The target is the flagellar protein FliT from Alcaligenaceae.

Target sequence: MNTSVLGHYETIARISHRMLDEAQAKRWDQVLSLGEQYRQAVEVLRNQGVLSDNDREARRALISGILDDDARIRALIFPELERLGTLIGDLRHQRNVLQSYCKQSGHP

Starting binder: MEEFIDYYALYKRHAIQSMKYLKEAQKKIKKLIDDDDDDDEEKLEELQKILNFTKKQLKEADKFRKKILKALQ

Here is the predicted structure of the unmutated complex.
């Protein structure tokens, strides 16, 4: 493998795909752990030299794959976020109904 | 080039934060139910704030994703 700029993009793409696999399995702790590795790999990229013209299309392909993985991870996040919001709303509605029926307060 | 790297770092920071807050919300909701505290409006409001902030982090991540796509042209 090379230690060039392209090689670092390949490392980032590999981490991104692992994050997608873990997100699909709902192992959010693993997604966060991989996210830290991902951040570190991006910082390494900051210290790299200029990408050659020959490597521009390969980089574009790698970045496109990374963005696709991220879009799929985001697609898994949105339904879970909506599910939790609905659950909270249902709990708040249930609480309001119970309070109305009891017509008594004085306990949490 | 370095512009892309800056946008990418910001994008991932916000995306990772959104995942962190989602996990925090999942954990707190499970604990709320397990503790029979699901009638505690203060705790329910706290959870709603976490979800709202998670949504905000996703919006910021999407903003920087668009900047990345523009930079790739």
């Amino acid at each position: 493998m090379n230690t060039s700029v392209l090689g670092h993009y390949e490392t980032i793409a590999r981490i991104s795909h692992r994050m997608l696999d873990e997100a699909q399995a709902k192992r959010w702790d693993q997604v966060l752990s991989l996210g830290e590795q991902y951040r570190q790999a991006v910082e390494v990229l900051r210290n790299q030299g200029v990408l050659s013209d020959n490597d521009r299309e390969a980089r574009r392909a790698l970045i496109s794959g990374i963005l696709d993985d991220d879009a799929r991870i985001r697609a898994l996040i949105f339904p879970e976020l909506e599910r939790l919001g609905t659950l909270i709303g249902d709990l708040r509605h249930q609480r309001n109904v119970l309070q109305s029926y009891c017509k008594q307060s004085g306990h949490p | 080039m370095e512009e892309f790297i800056d946008y990418y770092a910001l994008y991932k920071r916000h995306a990772i934060q959104s995942m962190k807050y989602l996990k925090e919300a999942q954990k707190k909701i499970k604990k709320l139910i397990d503790d029979d505290d699901d009638d505690d409006e203060e705790k329910l409001e706290e959870l709603q704030k976490i979800l709202n902030f998670t949504k905000k982090q996703l919006k910021e991540a999407d903003k920087f994703r668009k900047k990345i796509l523009k930079a790739l042209q």

Every structure and binding effect here is a prediction from computer models, not a measurement.

## Round 1: L44→N

Q: What does L44→N do in the binder's second helix?

A: It is predicted to weaken binding. L44 rests against the target's L91 and R92, while the asparagine version cannot be placed reliably on the target. A polar amide probably makes a poor substitute for leucine on this greasy surface. The starting design remains the reference.

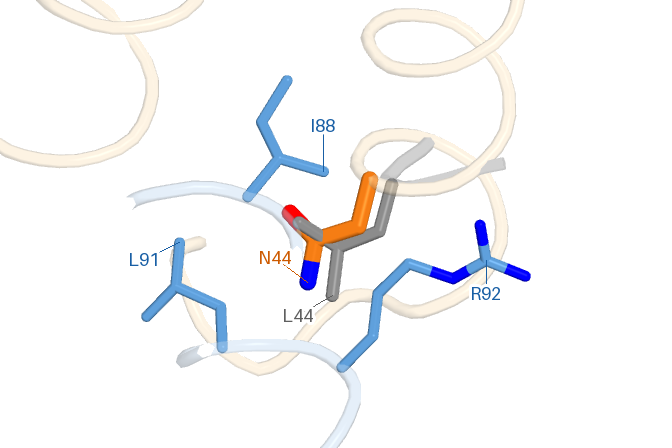
L44→N beside target residues I88, L91 and R92, with the old side chain gray, the new one orange and the target's residues blue. In every panel, a dashed line is a polar contact in that particular model; the text follows the consensus of the predictions, so the two can differ.

## Round 2: E41→I

Q: What about E41→I, earlier in the same helix?

A: Predicted binding is essentially unchanged. Isoleucine trades glutamate's salt bridges with the target's R92 and R95 for packing against R95, which binder D39 stops touching. Nonpolar contact may make up for the lost charge pairing. The reference keeps E41.

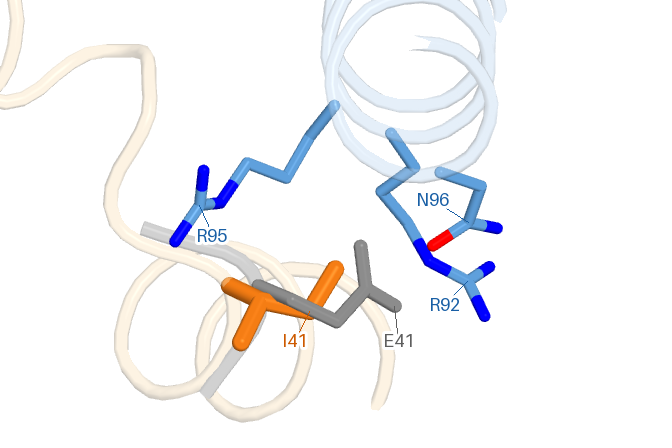
E41→I with target residues R92, R95 and N96.

## Round 3: I5→M

Q: How does I5→M fare in the first helix?

A: It is computed to be neutral and is not adopted. I5 touches the target's L45 and R46, whereas methionine holds only L45. Either hydrophobic side chain seems adequate here.

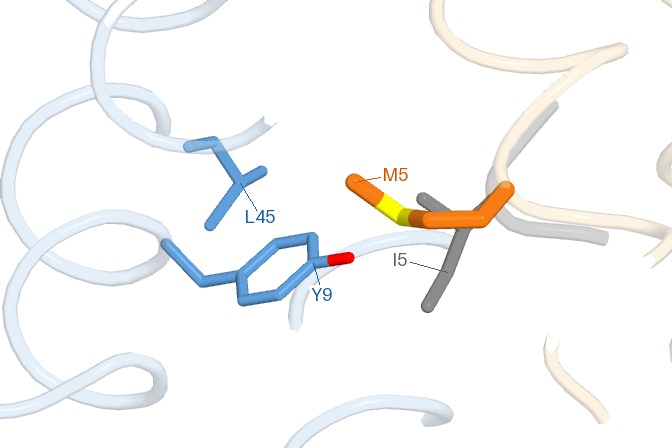
I5→M with target residues Y9 and L45, the old binder superimposed on the new pose.

## Round 4: L72→R

Q: What follows from L72→R, near the binder's C-terminus?

A: A predicted loss, so L72 stays. Leucine lies against the target's I63, and its backbone hydrogen-bonds to R60. Arginine yields no trustworthy model of the complex, perhaps because it replaces a hydrophobic contact with a positive charge close to R60.

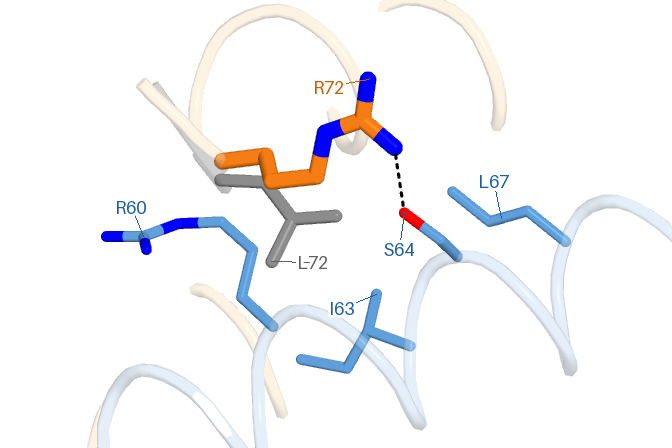
L72→R with target residues R60, I63, S64 and L67.

## Round 5: Y11→F

Q: Y11→F removes a hydroxyl from the first helix. What is the effect?

A: It is predicted to strengthen binding. The hydrogen bond to the target's D70 disappears, but the ring still lies against D70 and now meets L67 too. Binder M19 also reaches the target's I73. Nonpolar packing appears to be worth more here than the hydrogen bond, and F11 joins the reference.

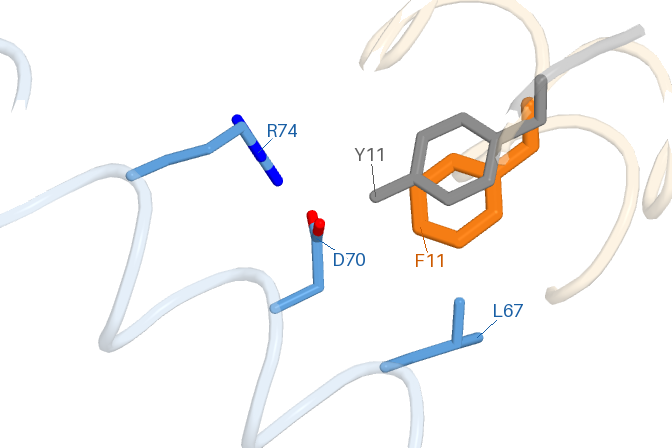
Y11→F with target residues L67, D70 and R74.

## Round 6: L58→V

Q: What happens with L58→V in the second helix?

A: The substitution is computed to be unfavorable. Both side chains touch the target's R74 and F78, so their partners do not explain the difference, though the shorter valine may fill the space less well and is less suited to a helix. L58 is retained.

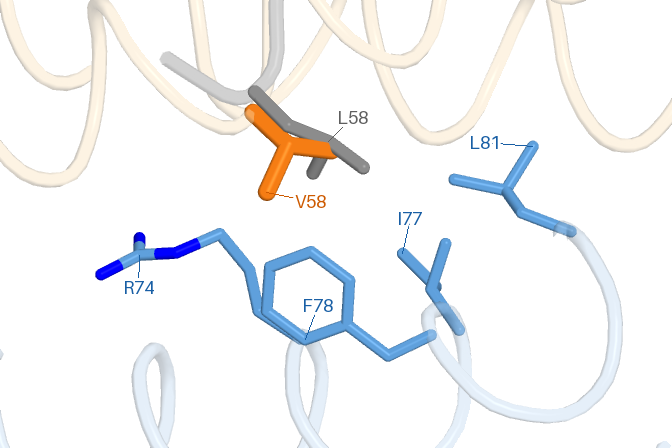
L58→V with target residues R74, I77, F78 and L81.

## Round 7: M19→I

Q: How does M19→I play out, midway along the binder's first helix?

A: It brings a predicted gain. Methionine touches the target's M19, I73 and I77. Isoleucine keeps I77 and exchanges the others for W28 and L32. Its compact, branched shape may fit this hydrophobic patch better than a flexible chain does. The reference takes on I19.

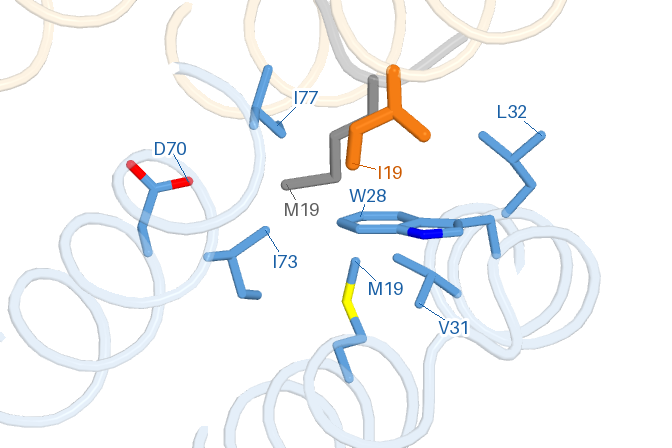
Binder M19→I with target residues M19, W28, V31, L32, D70, I73 and I77.

## Round 8: E45→P

Q: What does E45→P do within the second helix?

A: Binding is predicted to weaken, and E45 stays. Its salt bridge with the target's R92 gives way to a glancing contact, and binder E41 loses its bridge to R92 as well. Proline lacks the backbone NH that a helix relies on, so distortion may add to the cost.

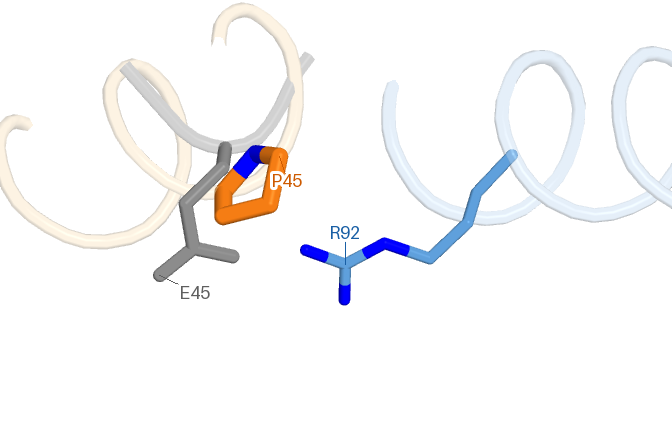
E45→P with target residue R92.

## Round 9: D62→Q

Q: And D62→Q, further along that helix?

A: This is computed to be favorable, and Q62 enters the reference. Aspartate only grazes the target's R74 and glutamine has no consistent partner, so local contacts offer no explanation. The effect may be indirect: glutamine suits helices better, and binder Y8, K12 and I16 gain contacts with the target's Y9, S16 and V31, respectively, although others are lost.

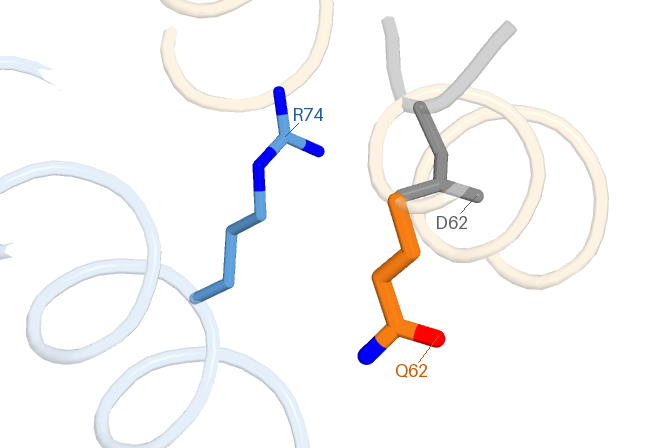
D62→Q with target residue R74.

## Round 10: A61→S

Q: What comes of the neighboring substitution A61→S?

A: Another predicted gain, which carries S61 into the reference. Alanine and serine both merely brush the target's R74, leaving the cause unclear. Elsewhere, binder F11 reaches the target's I66, and binder K23 meets W28 and forms a salt bridge with E80. Binder K12 meanwhile lets go of S16 and D70.

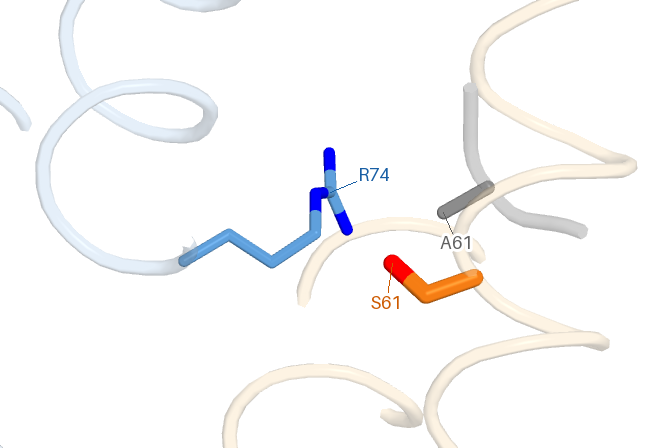
A61→S with target residue R74.

## Round 11: E41→D

Q: How does the shorter acid of E41→D compare?

A: It is predicted to weaken binding, so E41 remains. Aspartate keeps the salt bridge to the target's R95 and adds a hydrogen bond to Q99, but no longer pairs with R92. That cannot be the whole story, since isoleucine gave up the same bridge at no apparent cost. Aspartate may offer too little of either glutamate's reach or isoleucine's nonpolar surface.

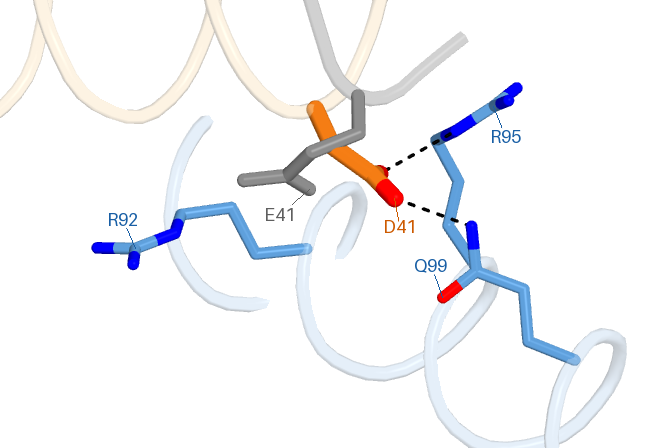
E41→D with target residues R92, R95 and Q99.

## Round 12: I16→V

Q: What is the result of I16→V in the first helix?

A: The prediction hardly moves. Isoleucine sits against the target's M19 and G35, while valine touches L32 instead. One hydrophobic contact seems to stand in for another, and the reference keeps I16.

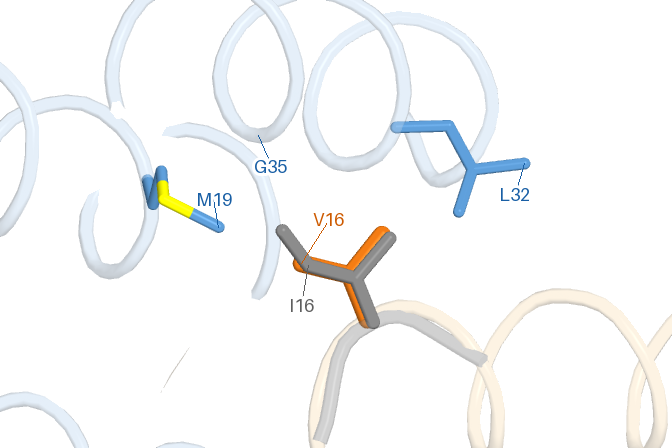
I16→V with target residues M19, L32 and G35.

## Round 13: Y8→F

Q: What does Y8→F do, one helical turn before F11?

A: It leaves predicted binding about the same. Tyrosine touches the target's Y9 and I63 and has a backbone hydrogen bond with Y38. Phenylalanine lacks that bond but extends its packing to I12, Y38, V42 and I66. The changes may offset each other, and Y8 stays.

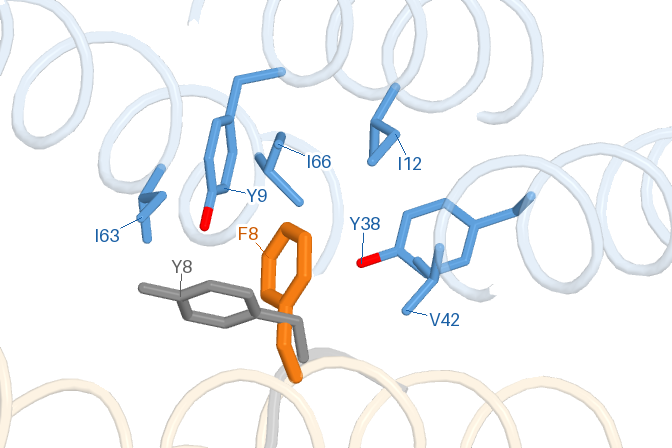
Y8→F with target residues Y9, I12, Y38, V42, I63 and I66.

## Round 14: R65→K

Q: R65→K keeps a positive charge on the second helix. How does it fare?

A: The result is a predicted loss. Both residues lie against the target's L67, but only arginine hydrogen-bonds to its backbone. Binder F11 also loses I66, and K23 loses W28 and E80. Arginine's guanidinium group may help hold the pose in a way that charge alone cannot, and R65 is kept.

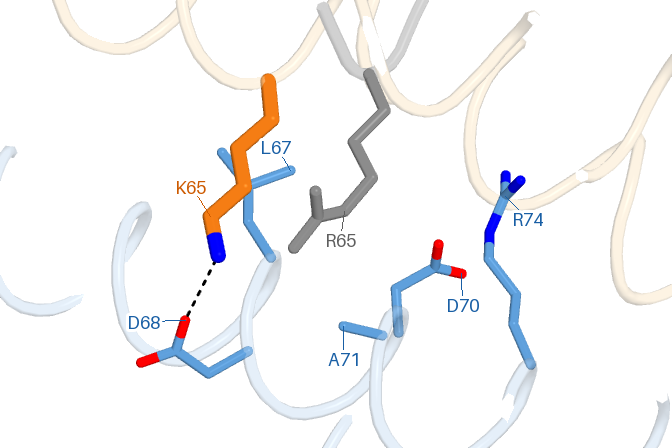
R65→K with target residues L67, D68, D70, A71 and R74.

## Round 15: K23→V

Q: What about K23→V in the first helix?

A: It is computed to be unfavorable. Lysine leans on the target's W28 while its charged tip pairs with E80. Valine keeps W28 and adds L32, but that packing apparently does not repay the lost salt bridge. The reference holds on to K23.

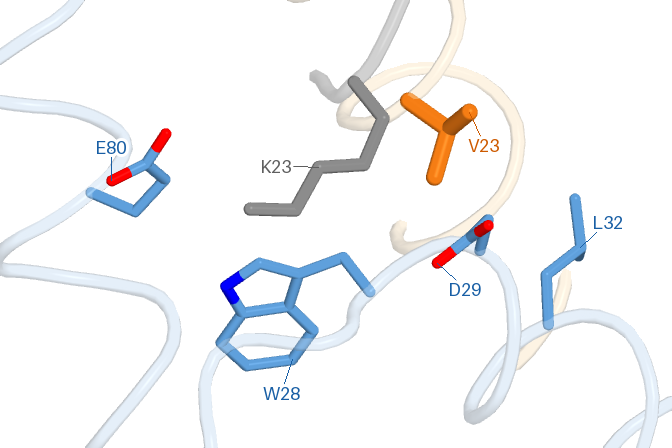
K23→V with target residues W28, D29, L32 and E80.

## Round 16: I29→L

Q: What happens with I29→L, later in that helix?

A: There is no clear change in predicted binding. Isoleucine touches the target's L84, L87, I88 and L91, and leucine retains only L84 and L87. The patch seems to tolerate either shape, and I29 stays.

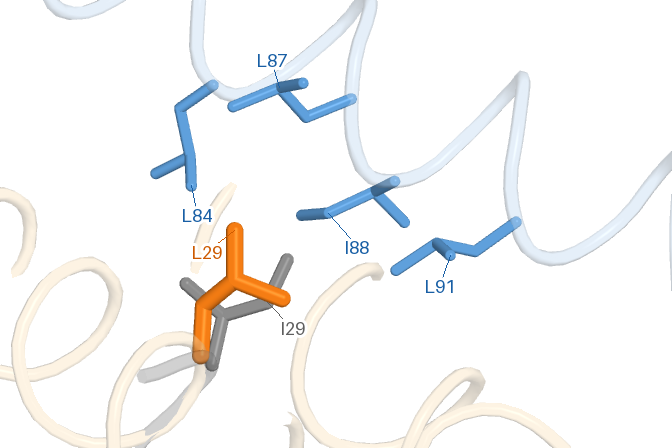
I29→L with target residues L84, L87, I88 and L91.

## Round 17: L51→F

Q: How does L51→F affect the second helix's fit?

A: It is computed to be neutral and is not carried forward. Phenylalanine preserves leucine's contacts with the target's L81, L84 and I88 and adds G85. There appears to be room for a ring, but no reward for it.

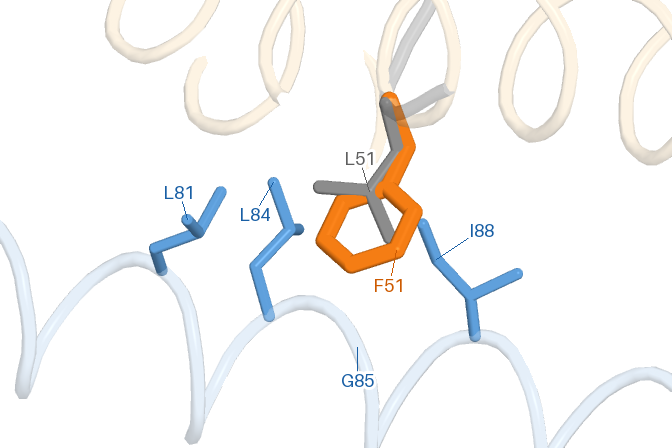
L51→F with target residues L81, L84, G85 and I88.

## Round 18: R65→Y

Q: What does an aromatic side chain do in R65→Y?

A: Tyrosine is predicted to weaken binding, so R65 remains. It touches the target's L67, D70 and A71 and hydrogen-bonds to D70, but gives up the bond to L67's backbone. Binder F11 also loses its packing with I66 and D70. Lysine lacked the same backbone bond, which suggests that it matters.

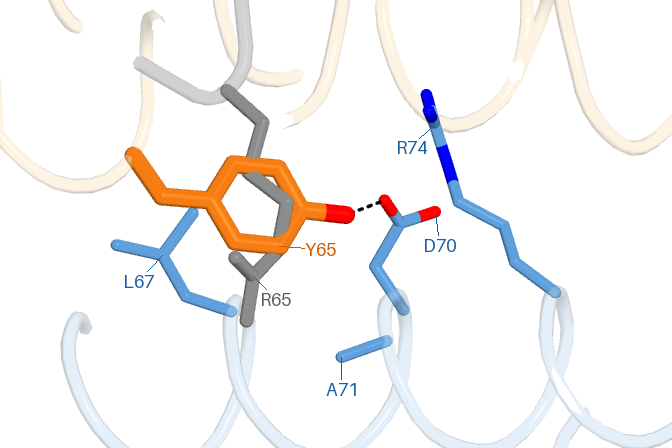
R65→Y with target residues L67, D70, A71 and R74.

## What FliT wants from a binder

The best design overall is Y11→F + M19→I + A61→S + D62→Q, a large predicted gain over the start, with a confidently modelled interface.

Final binder: MEEFIDYYALFKRHAIQSIKYLKEAQKKIKKLIDDDDDDDEEKLEELQKILNFTKKQLKESQKFRKKILKALQ

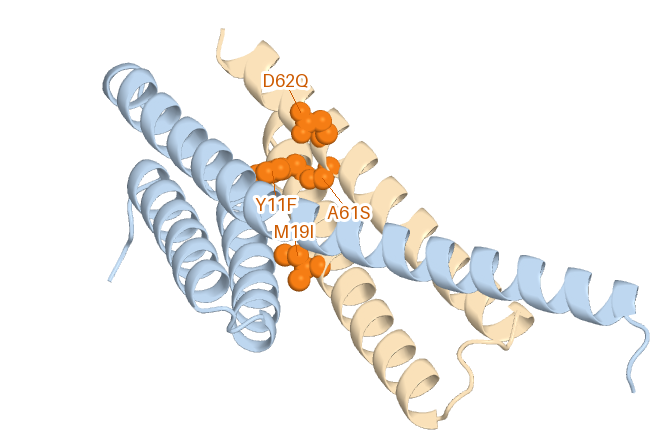
The final complex, with the target pale blue, the binder pale orange and the side chains that differ from the start as orange spheres.

The predictions favor two helices that cover the target's hydrophobic surface. On the binder's first helix, phenylalanine is preferred at 11, against the target's I66, L67 and D70, and isoleucine at 19, against W28, L32 and I77. On the second, leucine does better than the alternatives tried at 44, 58 and 72, facing the target's L91, F78 and I63, respectively. Binder positions 5, 8, 16, 29 and 51 each tolerate the other hydrophobic residue tried.

Among polar contacts, the models favor binder K23 pairing with the target's E80, binder R65 bonding to the backbone of L67, and binder E45 near R92. At 41, glutamate and isoleucine both serve. Serine at 61 and glutamine at 62 are favored too, though neither makes much direct contact.

The predictions argue against polar or charged replacements for the binder's interface leucines, proline within the second helix, shorter side chains such as V23, D41 and V58, and lysine or tyrosine in place of R65. Extra contacts alone, as with F8 and F51, are no guarantee of a predicted gain.